The target is a flavin reductase family protein from Actinomycetes.

Target sequence: MHSSAEKENMYLVPLASDPATLRRVFGHYPSGVAAIAATIQGEDFVLISSSFTVGVSFEPPLVLFSVQKSSQSWPSLRQAQHLGVSVLGNEQGSLCRQLSGERETRFSNVPLKRTETDALFFSGASIWLDCSVYATHEAGDHDVIVLQVHSVMSDHDLDPLVYHGSRFRPLN

Starting binder sequence: SDDDGESVIVKASLHGPESDFDFYFVDVDFELDGEKYKDEFLLDKQAPSPIQEVELQGEEFSAEILGMDKKTIELKIRKIKR

The predicted pose of the binder on its target:
Amino acid sequence: MHSSAEKENMYLVPLASDPATLRRVFGHYPSGVAAIAATIQGEDFVLISSSFTVGVSFEPPLVLFSVQKSSQSWPSLRQAQHLGVSVLGNEQGSLCRQLSGERETRFSNVPLKRTETDALFFSGASIWLDCSVYATHEAGDHDVIVLQVHSVMSDHDLDPLVYHGSRFRPLN
Amino acid sequence: SDDDGESVIVKASLHGPESDFDFYFVDVDFELDGEKYKDEFLLDKQAPSPIQEVELQGEEFSAEILGMDKKTIELKIRKIKR
């Protein structure tokens, strides 16, 4: 028990190389959840990102996400003429679960829209962005993918799906 | 009056190991200290640490990964005392 001169409770802690500490700290940052998807040579591909952000630029209109350099889907998806970005709605946690499943069934009965450029969009999302790759930048164990936006659709009545604290959470 | 309680070994369903998604889905169904917990949490695929802190039914737990395959994960679960 300190008796005379107590310090404030908030202070910076030197970052240890313990990945569990960093993951716990980053887990307090709330994020949206975006599905990035396209059809490549007759096969549908999707990745799910919690690093997606808008407003990277307005002229040209740019958004971004980061992808692991070890990604198995990105080498295929990067070949797409256009990528469909679906910023998921709060009722789409079960969709995320299904899309994470086995390849043979992950798209079964999923309500989706396919465009003439083979971009894929998921019905029920709060935002759709029809995009193409604008730039790629290395960022440690990830690449940052900058996307140019060509067309959009939104449903402002839908709350977003939020990832925080190892869970999908409703807005309060 | 909070206790950590004893730990329990849980064999849980794991979903998503073959997808390019940042997380696995983990379904747990266990009993600890007379309380039943049936919930889902997300496990970061990039986490090399065998211990993860999770919220299950409004309470905080540590979940140590003991083993994992494509369909299941074995966890040692202990309630975290604040």
């Amino acid at each position: 028990m300190h008796s005379s001169a107590e310090k404030e409770n908030m202070y910076l802690v030197p970052l240890a190389s313990d990945p569990a500490t960093l993951r716990r700290v980053f887990g307090h940052y709330p994020s949206g959840v975006a599905a990035i998807a396209a059809t490549i040579q007759g096969e549908d591909f999707v990745l799910i990102s919690s690093s997606f952000t808008v407003g990277v630029s307005f002229e040209p209109p740019l958004v971004l996400f980061s992808v692991q350099k070890s990604s198995q889907s990105w080498p295929s998806l990067r070949q797409a003429q256009h990528l469909g970005v679906s910023v998921l709605g709060n009722e789409q946690g079960s969709l995320c679960r299904q899309l994470s499943g086995e390849r043979e069934t992950r798209f079964s009965n999923v309500p989706l829209k396919r465009t003439e450029t083979d971009a894929l969009f998921f019905s029920g999302a709060s935002i759709w962005l029809d995009c193409s790759v604008y730039a790629t930048h290395e960022a440690g164990d990830h690449d940052v993918i900058v996307l140019q936006v060509h067309s959009v659709m939104s449903d402002h009545d839908l709350d977003p799906l939020v990832y925080h604290g190892s869970r999908f959470r409703p807005l309060n | 009056s909070d206790d950590d309680g004893e730990s329990v070994i849980v064999k849980a369903s794991l979903h998503g190991p073959e997808s390019d998604f940042d997380f696995y889905f983990v379904d747990v169904d266990f009993e600890l200290d007379g309380e039943k917990y049936k919930d889902e949490f997300l496990l970061d695929k990039q986490a090399p640490s065998p211990i993860q802190e999770v919220e299950l039914q409004g309470e905080e737990f540590s979940a140590e990964i003991l083993g994992m395959d494509k369909k299941t994960i074995e966890l040692k679960i202990r309630k975290i005392k604040r």

All structures and binding outcomes here are predictions from modelled complexes, not measurements.

Would you expect F23Y, in the binder's second strand, to destabilise the complex?

Result: No, the complex is likely stabilised, and this design becomes the current lead. F23 rests against target S50 and Y163, while the tyrosine keeps only Y163. Binder E55 gains contact with target R167, but other contacts lapse and the new hydroxyl has no evident partner, so the reason for the gain is unclear.

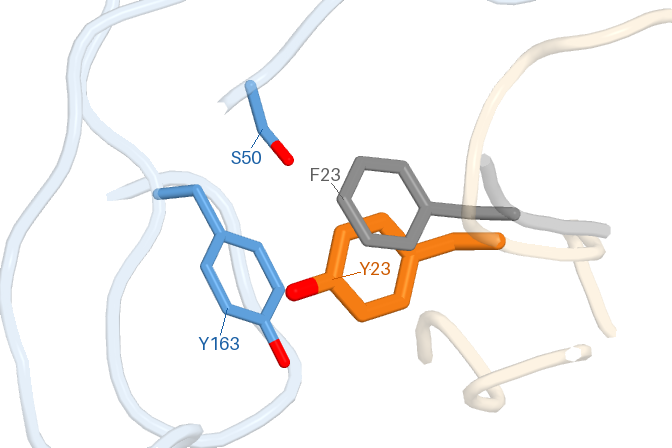
F23Y beside target S50 and Y163, with the old side chain gray, the new one orange and target residues blue. These views use one predicted model apiece and draw its polar contacts as dashes; the text goes by what most predictions agree on, which may be fewer bonds.

Does F25Q, in the same strand, favour binding or disfavour it?

Result: It strongly disfavours predicted binding, and the lead stands. F25 lies against target C96, R97 and F168; with glutamine, the binder cannot be placed reliably. A flexible polar amide is probably a poor substitute for a broad ring on this largely greasy patch.

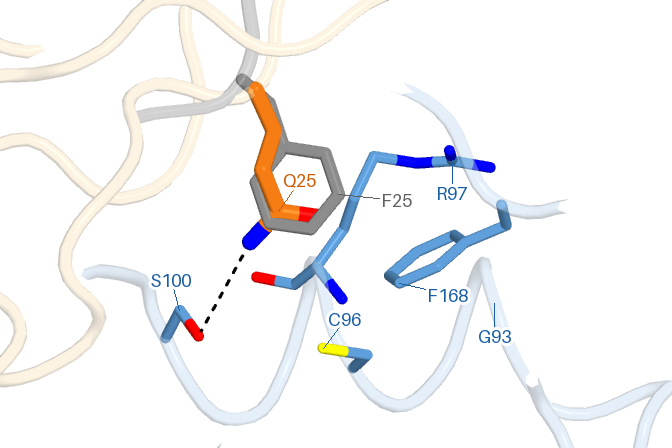
F25Q with target C96, R97, S100 and F168.

Is the binder with the loop mutation E18D better, worse or equivalent?

Result: Equivalent in the model, so E18 stays. Its backbone hydrogen bond to target R106 is lost, and the aspartate sits near the like charge of target E102. Neither seems to matter much when one acid replaces another.

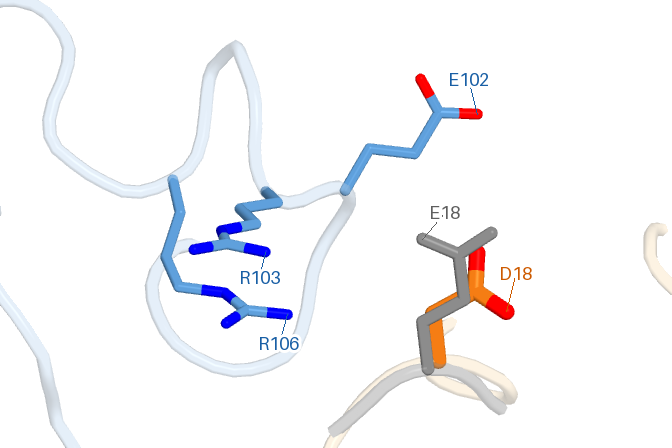
E18D with target E102, R103 and R106.

In the model, does the binder loop mutation D22E tighten or loosen the complex?

Result: Neither; the modelled complex is about as stable, and D22 stays. Both acids hydrogen-bond to target S50. The longer glutamate also reaches that residue's backbone and touches target S49, without evident benefit.

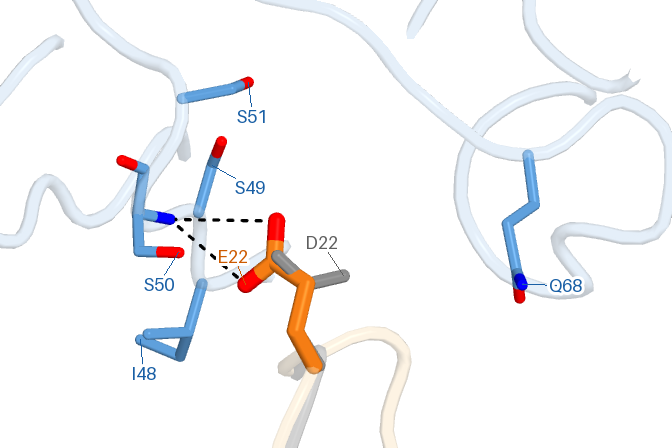
D22E with target I48, S49, S50, S51 and Q68.

Up, down or flat: how does the binder loop mutation E18L affect binding?

Result: Down, by prediction, so it is dropped. The backbone at 18 trades its hydrogen bond to target R106 for one to the backbone of target S100, and binder S19 loses contact with S100. Since aspartate also loses the R106 bond and is tolerated, the likelier problem is a greasy side chain in polar surroundings.

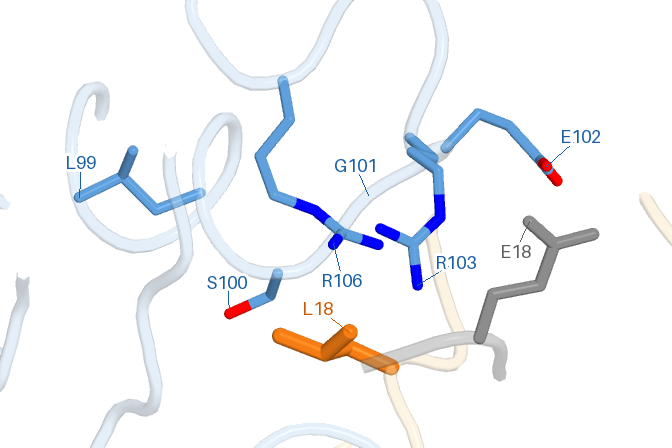
E18L with target S100, G101, E102 and R106.

Would you expect F21Y, in the same binder loop, to destabilise the complex?

Result: No, stability likely stays about the same, and F21 is retained. Its ring nestles among target V33, I48, C96 and F168. Tyrosine keeps I48 and C96 and hydrogen-bonds to target S50, which may offset the lost hydrophobic contact.

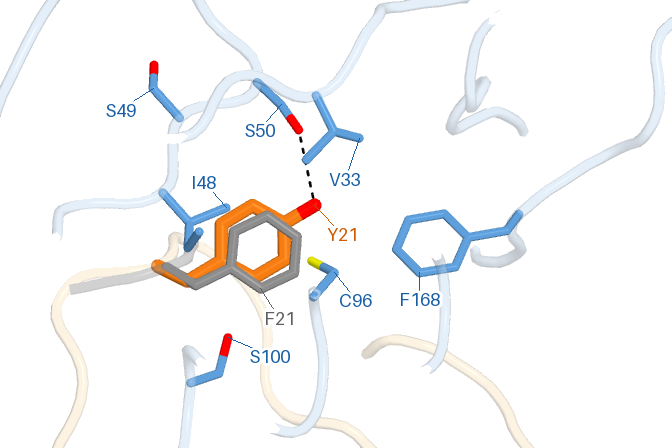
F21Y with target V33, I48, S50, C96 and F168.

Do the binder mutations D20S, D27P, L42H and E55K together favour binding or disfavour it?

Result: They strongly disfavour predicted binding, leaving no dependable placement, and are discarded. In the lead, loop residue D20 hydrogen-bonds to target S71, Q72 and S73. On the strands, D27 and E55 form salt bridges with target R97 and R169 respectively, and L42 meets target Y163 and F168. Lost charge pairing, a proline within a strand or a more polar residue at 42 could each contribute.

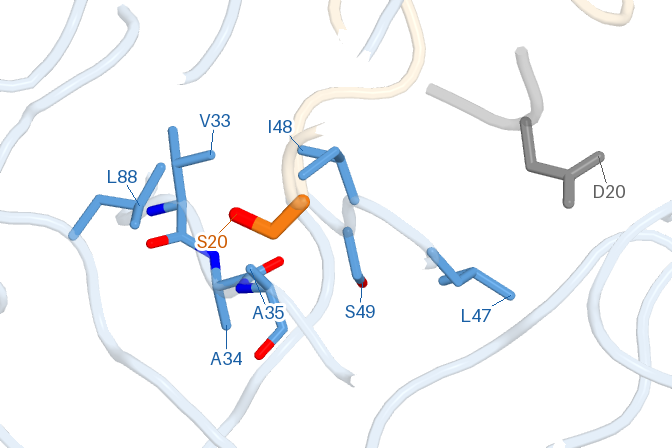
D20S overlaid on the lead's pose, with target V33, L47, I48 and S49.

Does the loop mutation S49G make a better, worse or equivalent binder?

Result: A better binder, as modelled, and it becomes the current lead. Glycine gives up the serine's contact with target A20 but keeps the backbone hydrogen bond to target R23. No new contact explains the gain; perhaps losing the side chain lets the loop settle more comfortably against the target.

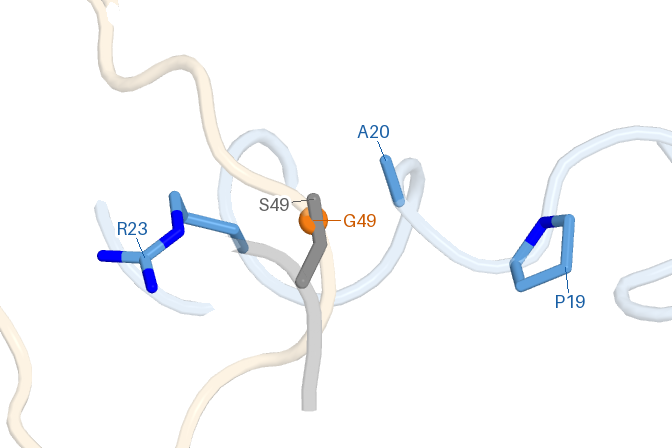
S49G with target P19, A20 and R23.

Do the binder strand mutations Y23P, F25V, L56T and I65F tighten or loosen the modelled complex?

Result: They loosen it greatly, with no trustworthy bound arrangement, so the lead stands. Y23P removes the ring against target Y163, and F25V the ring against target C96, R97 and F168. L56 and I65 only graze target R167 and R23, respectively. The lost rings and a proline that may disrupt the strand are plausible causes, though this design cannot separate them.

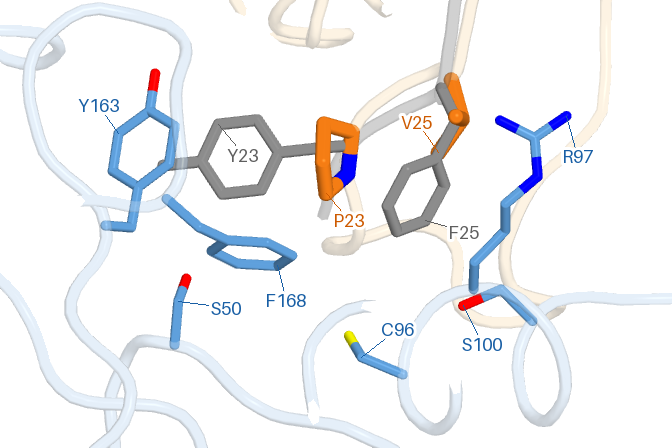
F25V and Y23P overlaid on the lead's pose, with target S50, C96, R97, Y163 and F168.

Up, down or flat: how do H15Q, E18N, F25I and A47E in the binder affect binding?

Result: Sharply down in the prediction, and none is kept. Q15, in the first strand, preserves histidine's contacts with target R97 and adds G101. In the loops, N18 avoids the like charge of target E102 and bonds through its backbone to target R106, while E47 keeps only its backbone bond to target R23. I25 retains target R97 but loses C96 and F168, making it a likely, though unproven, contributor.

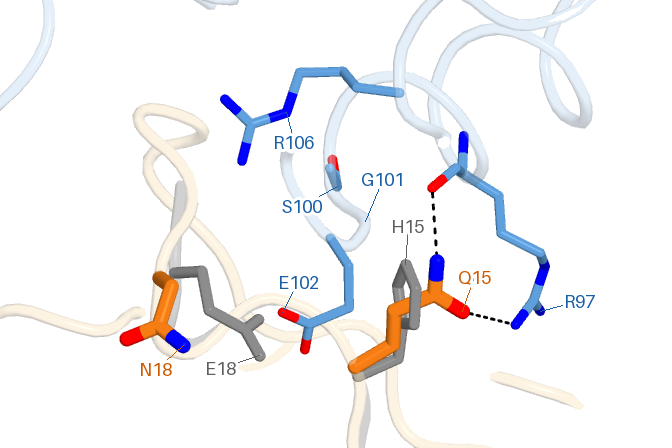
E18N and H15Q with target R97, G101, E102 and R106.

Would you expect I51R, in the binder's fourth strand, to destabilise the complex?

Result: No, stability is likely about unchanged, and I51 stays. Isoleucine just brushes target R23, and arginine just brushes R23 and A20. So peripheral a position probably has little influence.

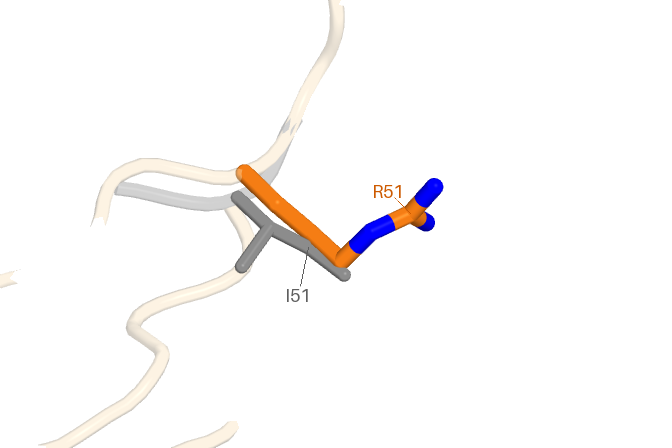
I51R, with no target residue near enough to be drawn.

Does the binder loop mutation G49V favour binding or disfavour it?

Result: It strongly disfavours predicted binding, so glycine stays. Valine touches target A20, but the backbone bonds from binder positions 49 and 44 to target R23 disappear, as does binder D22's bond to target S50. The order of glycine, then serine, then valine suggests that bulk here displaces or strains the loop.

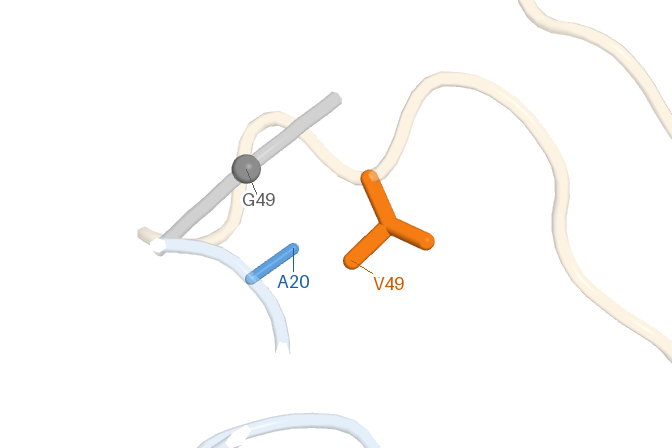
G49V with target A20.

With H15F, S19G, Q46D and P50N together, is the binder better, worse or equivalent?

Result: Better in the model, and all four enter the current lead. F15 loses histidine's hydrogen bond to target R97 but lies against R97 and G101. In the loops, G19 replaces side-chain contact with a backbone-to-backbone bond to target S100, and D46 adds a hydrogen bond to target Q68. Position 50 has no lasting target contact either way. Binder D20 also gains a backbone bond to target I48. The new bonds may explain the improvement, but no single mutation can be credited.

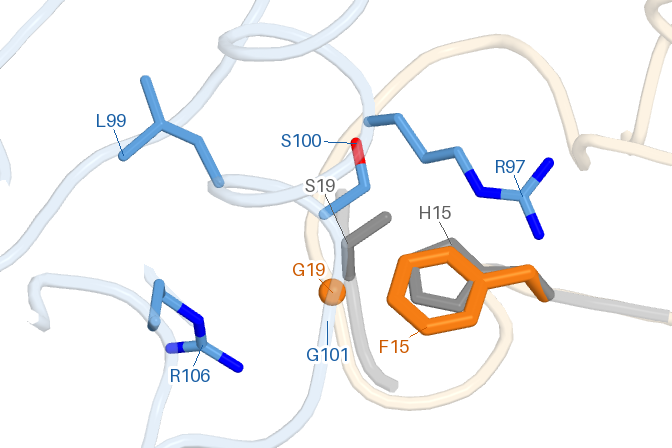
H15F and S19G with target R97, S100, G101 and R106.

Do F15Y, F41M, E53L and E55L, all in binder strands, tighten or loosen the modelled complex?

Result: They loosen it greatly and are discarded. Y15 still meets target R97 and G101, and M41, like F41, only skims target S166. L53 moves from target R24 to G27, H28 and S166. L55 shifts to target G165, giving up the salt bridge with target R169 and backbone bonds to S166 and R167. Removing acids from this arginine-rich region may misalign the binder, whose F21 also loses target V33 and F168.

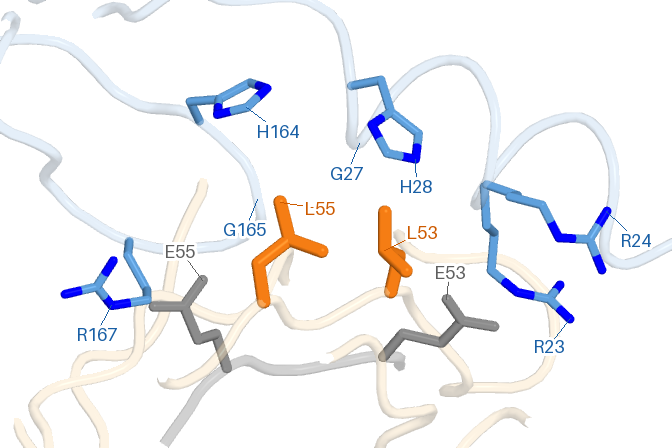
E55L and E53L with target R24, G27, H28, G165 and R167.

Up, down or flat: how does L42F, in the binder's third strand, affect binding?

Result: Down, as computed, so leucine stays. Phenylalanine keeps leucine's contacts with target Y163 and F168 and its backbone bond to S166, and adds contact with S166 and R167. However, binder F21 and F25 both lose target F168, suggesting that the larger ring crowds out its neighbours.

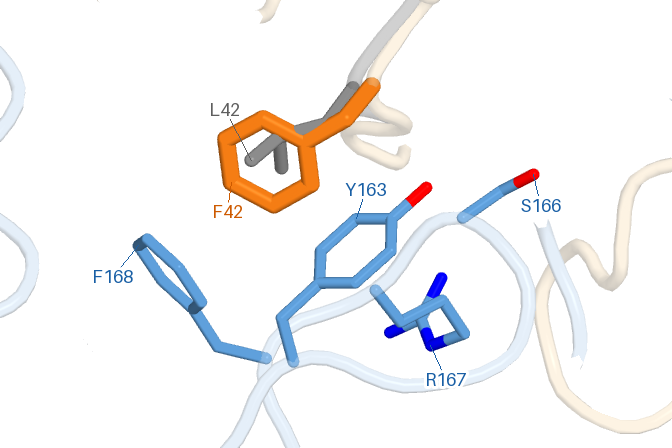
L42F with target Y163, S166, R167 and F168.

Would you expect the binder mutations D20T, D39Q, Q52F and V54T to destabilise the complex?

Result: Yes, it is likely much destabilised, and the lead stands. T20 abandons the hydrogen bonds to target S71, Q72 and S73 and lies toward V46, L99 and R106. On the strands, Q39 loses the salt bridge to target R167, F52 loses the hydrogen bond to target R23, and T54 trades contact with target S166 for a bond to G165. The lost polar anchors probably matter, though their shares are unknown.

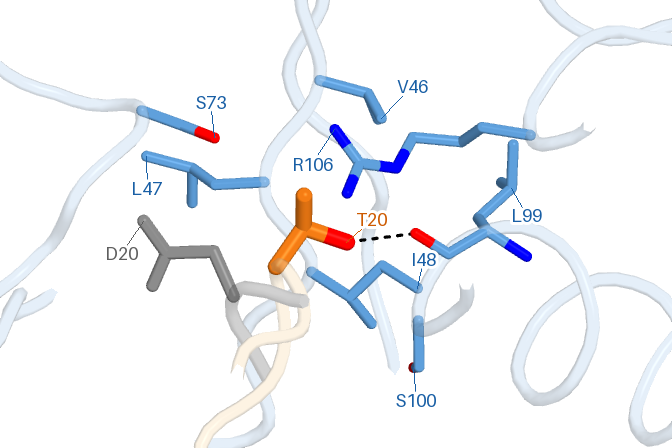
D20T with target V46, I48, S73, L99 and R106.

Does F25V alone, in the binder's second strand, favour binding or disfavour it?

Result: It strongly disfavours predicted binding, and F25 stays. Valine loses target C96 and F168 and scarcely reaches R97. Together with the glutamine and isoleucine designs, this suggests that the site needs the size and flat face of a ring, not merely a hydrophobic side chain.

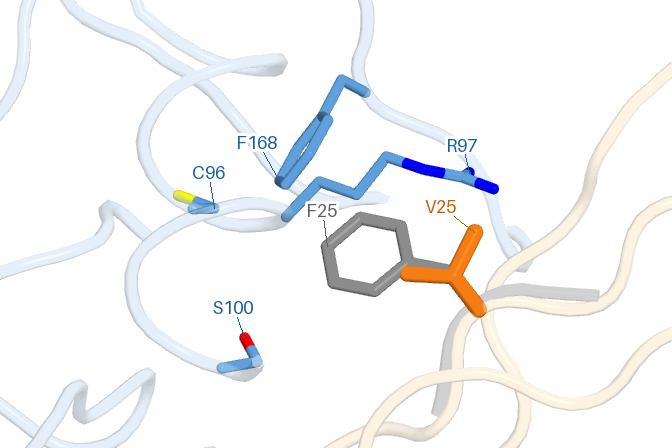
F25V with target C96, R97, S100 and F168.

The best design overall carries H15F, S19G, F23Y, Q46D, S49G and P50N. It is predicted to bind far better than the starting binder, with a confidently modelled interface.

Final binder sequence: SDDDGESVIVKASLFGPEGDFDYYFVDVDFELDGEKYKDEFLLDKDAPGNIQEVELQGEEFSAEILGMDKKTIELKIRKIKR

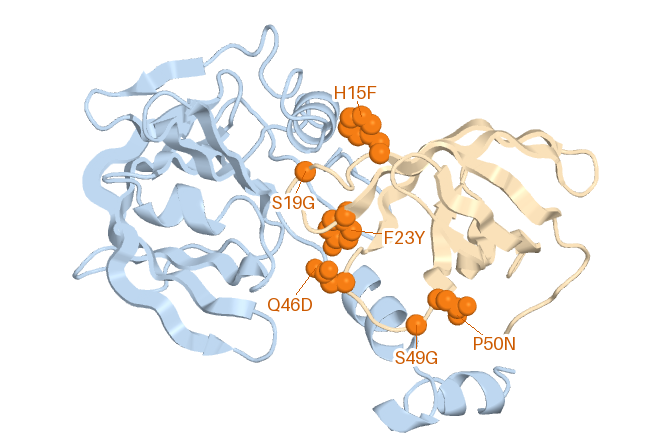
The final complex, with the target pale blue, the binder pale orange and side chains that differ from the start as orange spheres.

The predictions favour a hydrophobic cluster around target C96, Y163 and F168: phenylalanine at binder position 25, phenylalanine or tyrosine at 21, tyrosine at 23, and leucine rather than phenylalanine at 42. They also favour glycine at 49, where the binder's backbone meets target R23, and either acid at 18 and 22.

Around this cluster, the best model has binder D20 bonded to target S71, Q72 and S73, and binder acids paired with target arginines: D27 and E40 with R97, D39 with R167, and E55 with R169. These look worth preserving, though E40 is untested and the others are changed only in groups. Binder F15, G19, D46 and N50 are likewise supported only as a set.

The predictions argue against a smaller or polar residue at binder position 25, added bulk at 42 or 49, and leucine at 18. Prolines in the contacting strands and loss of the acidic anchors also look risky.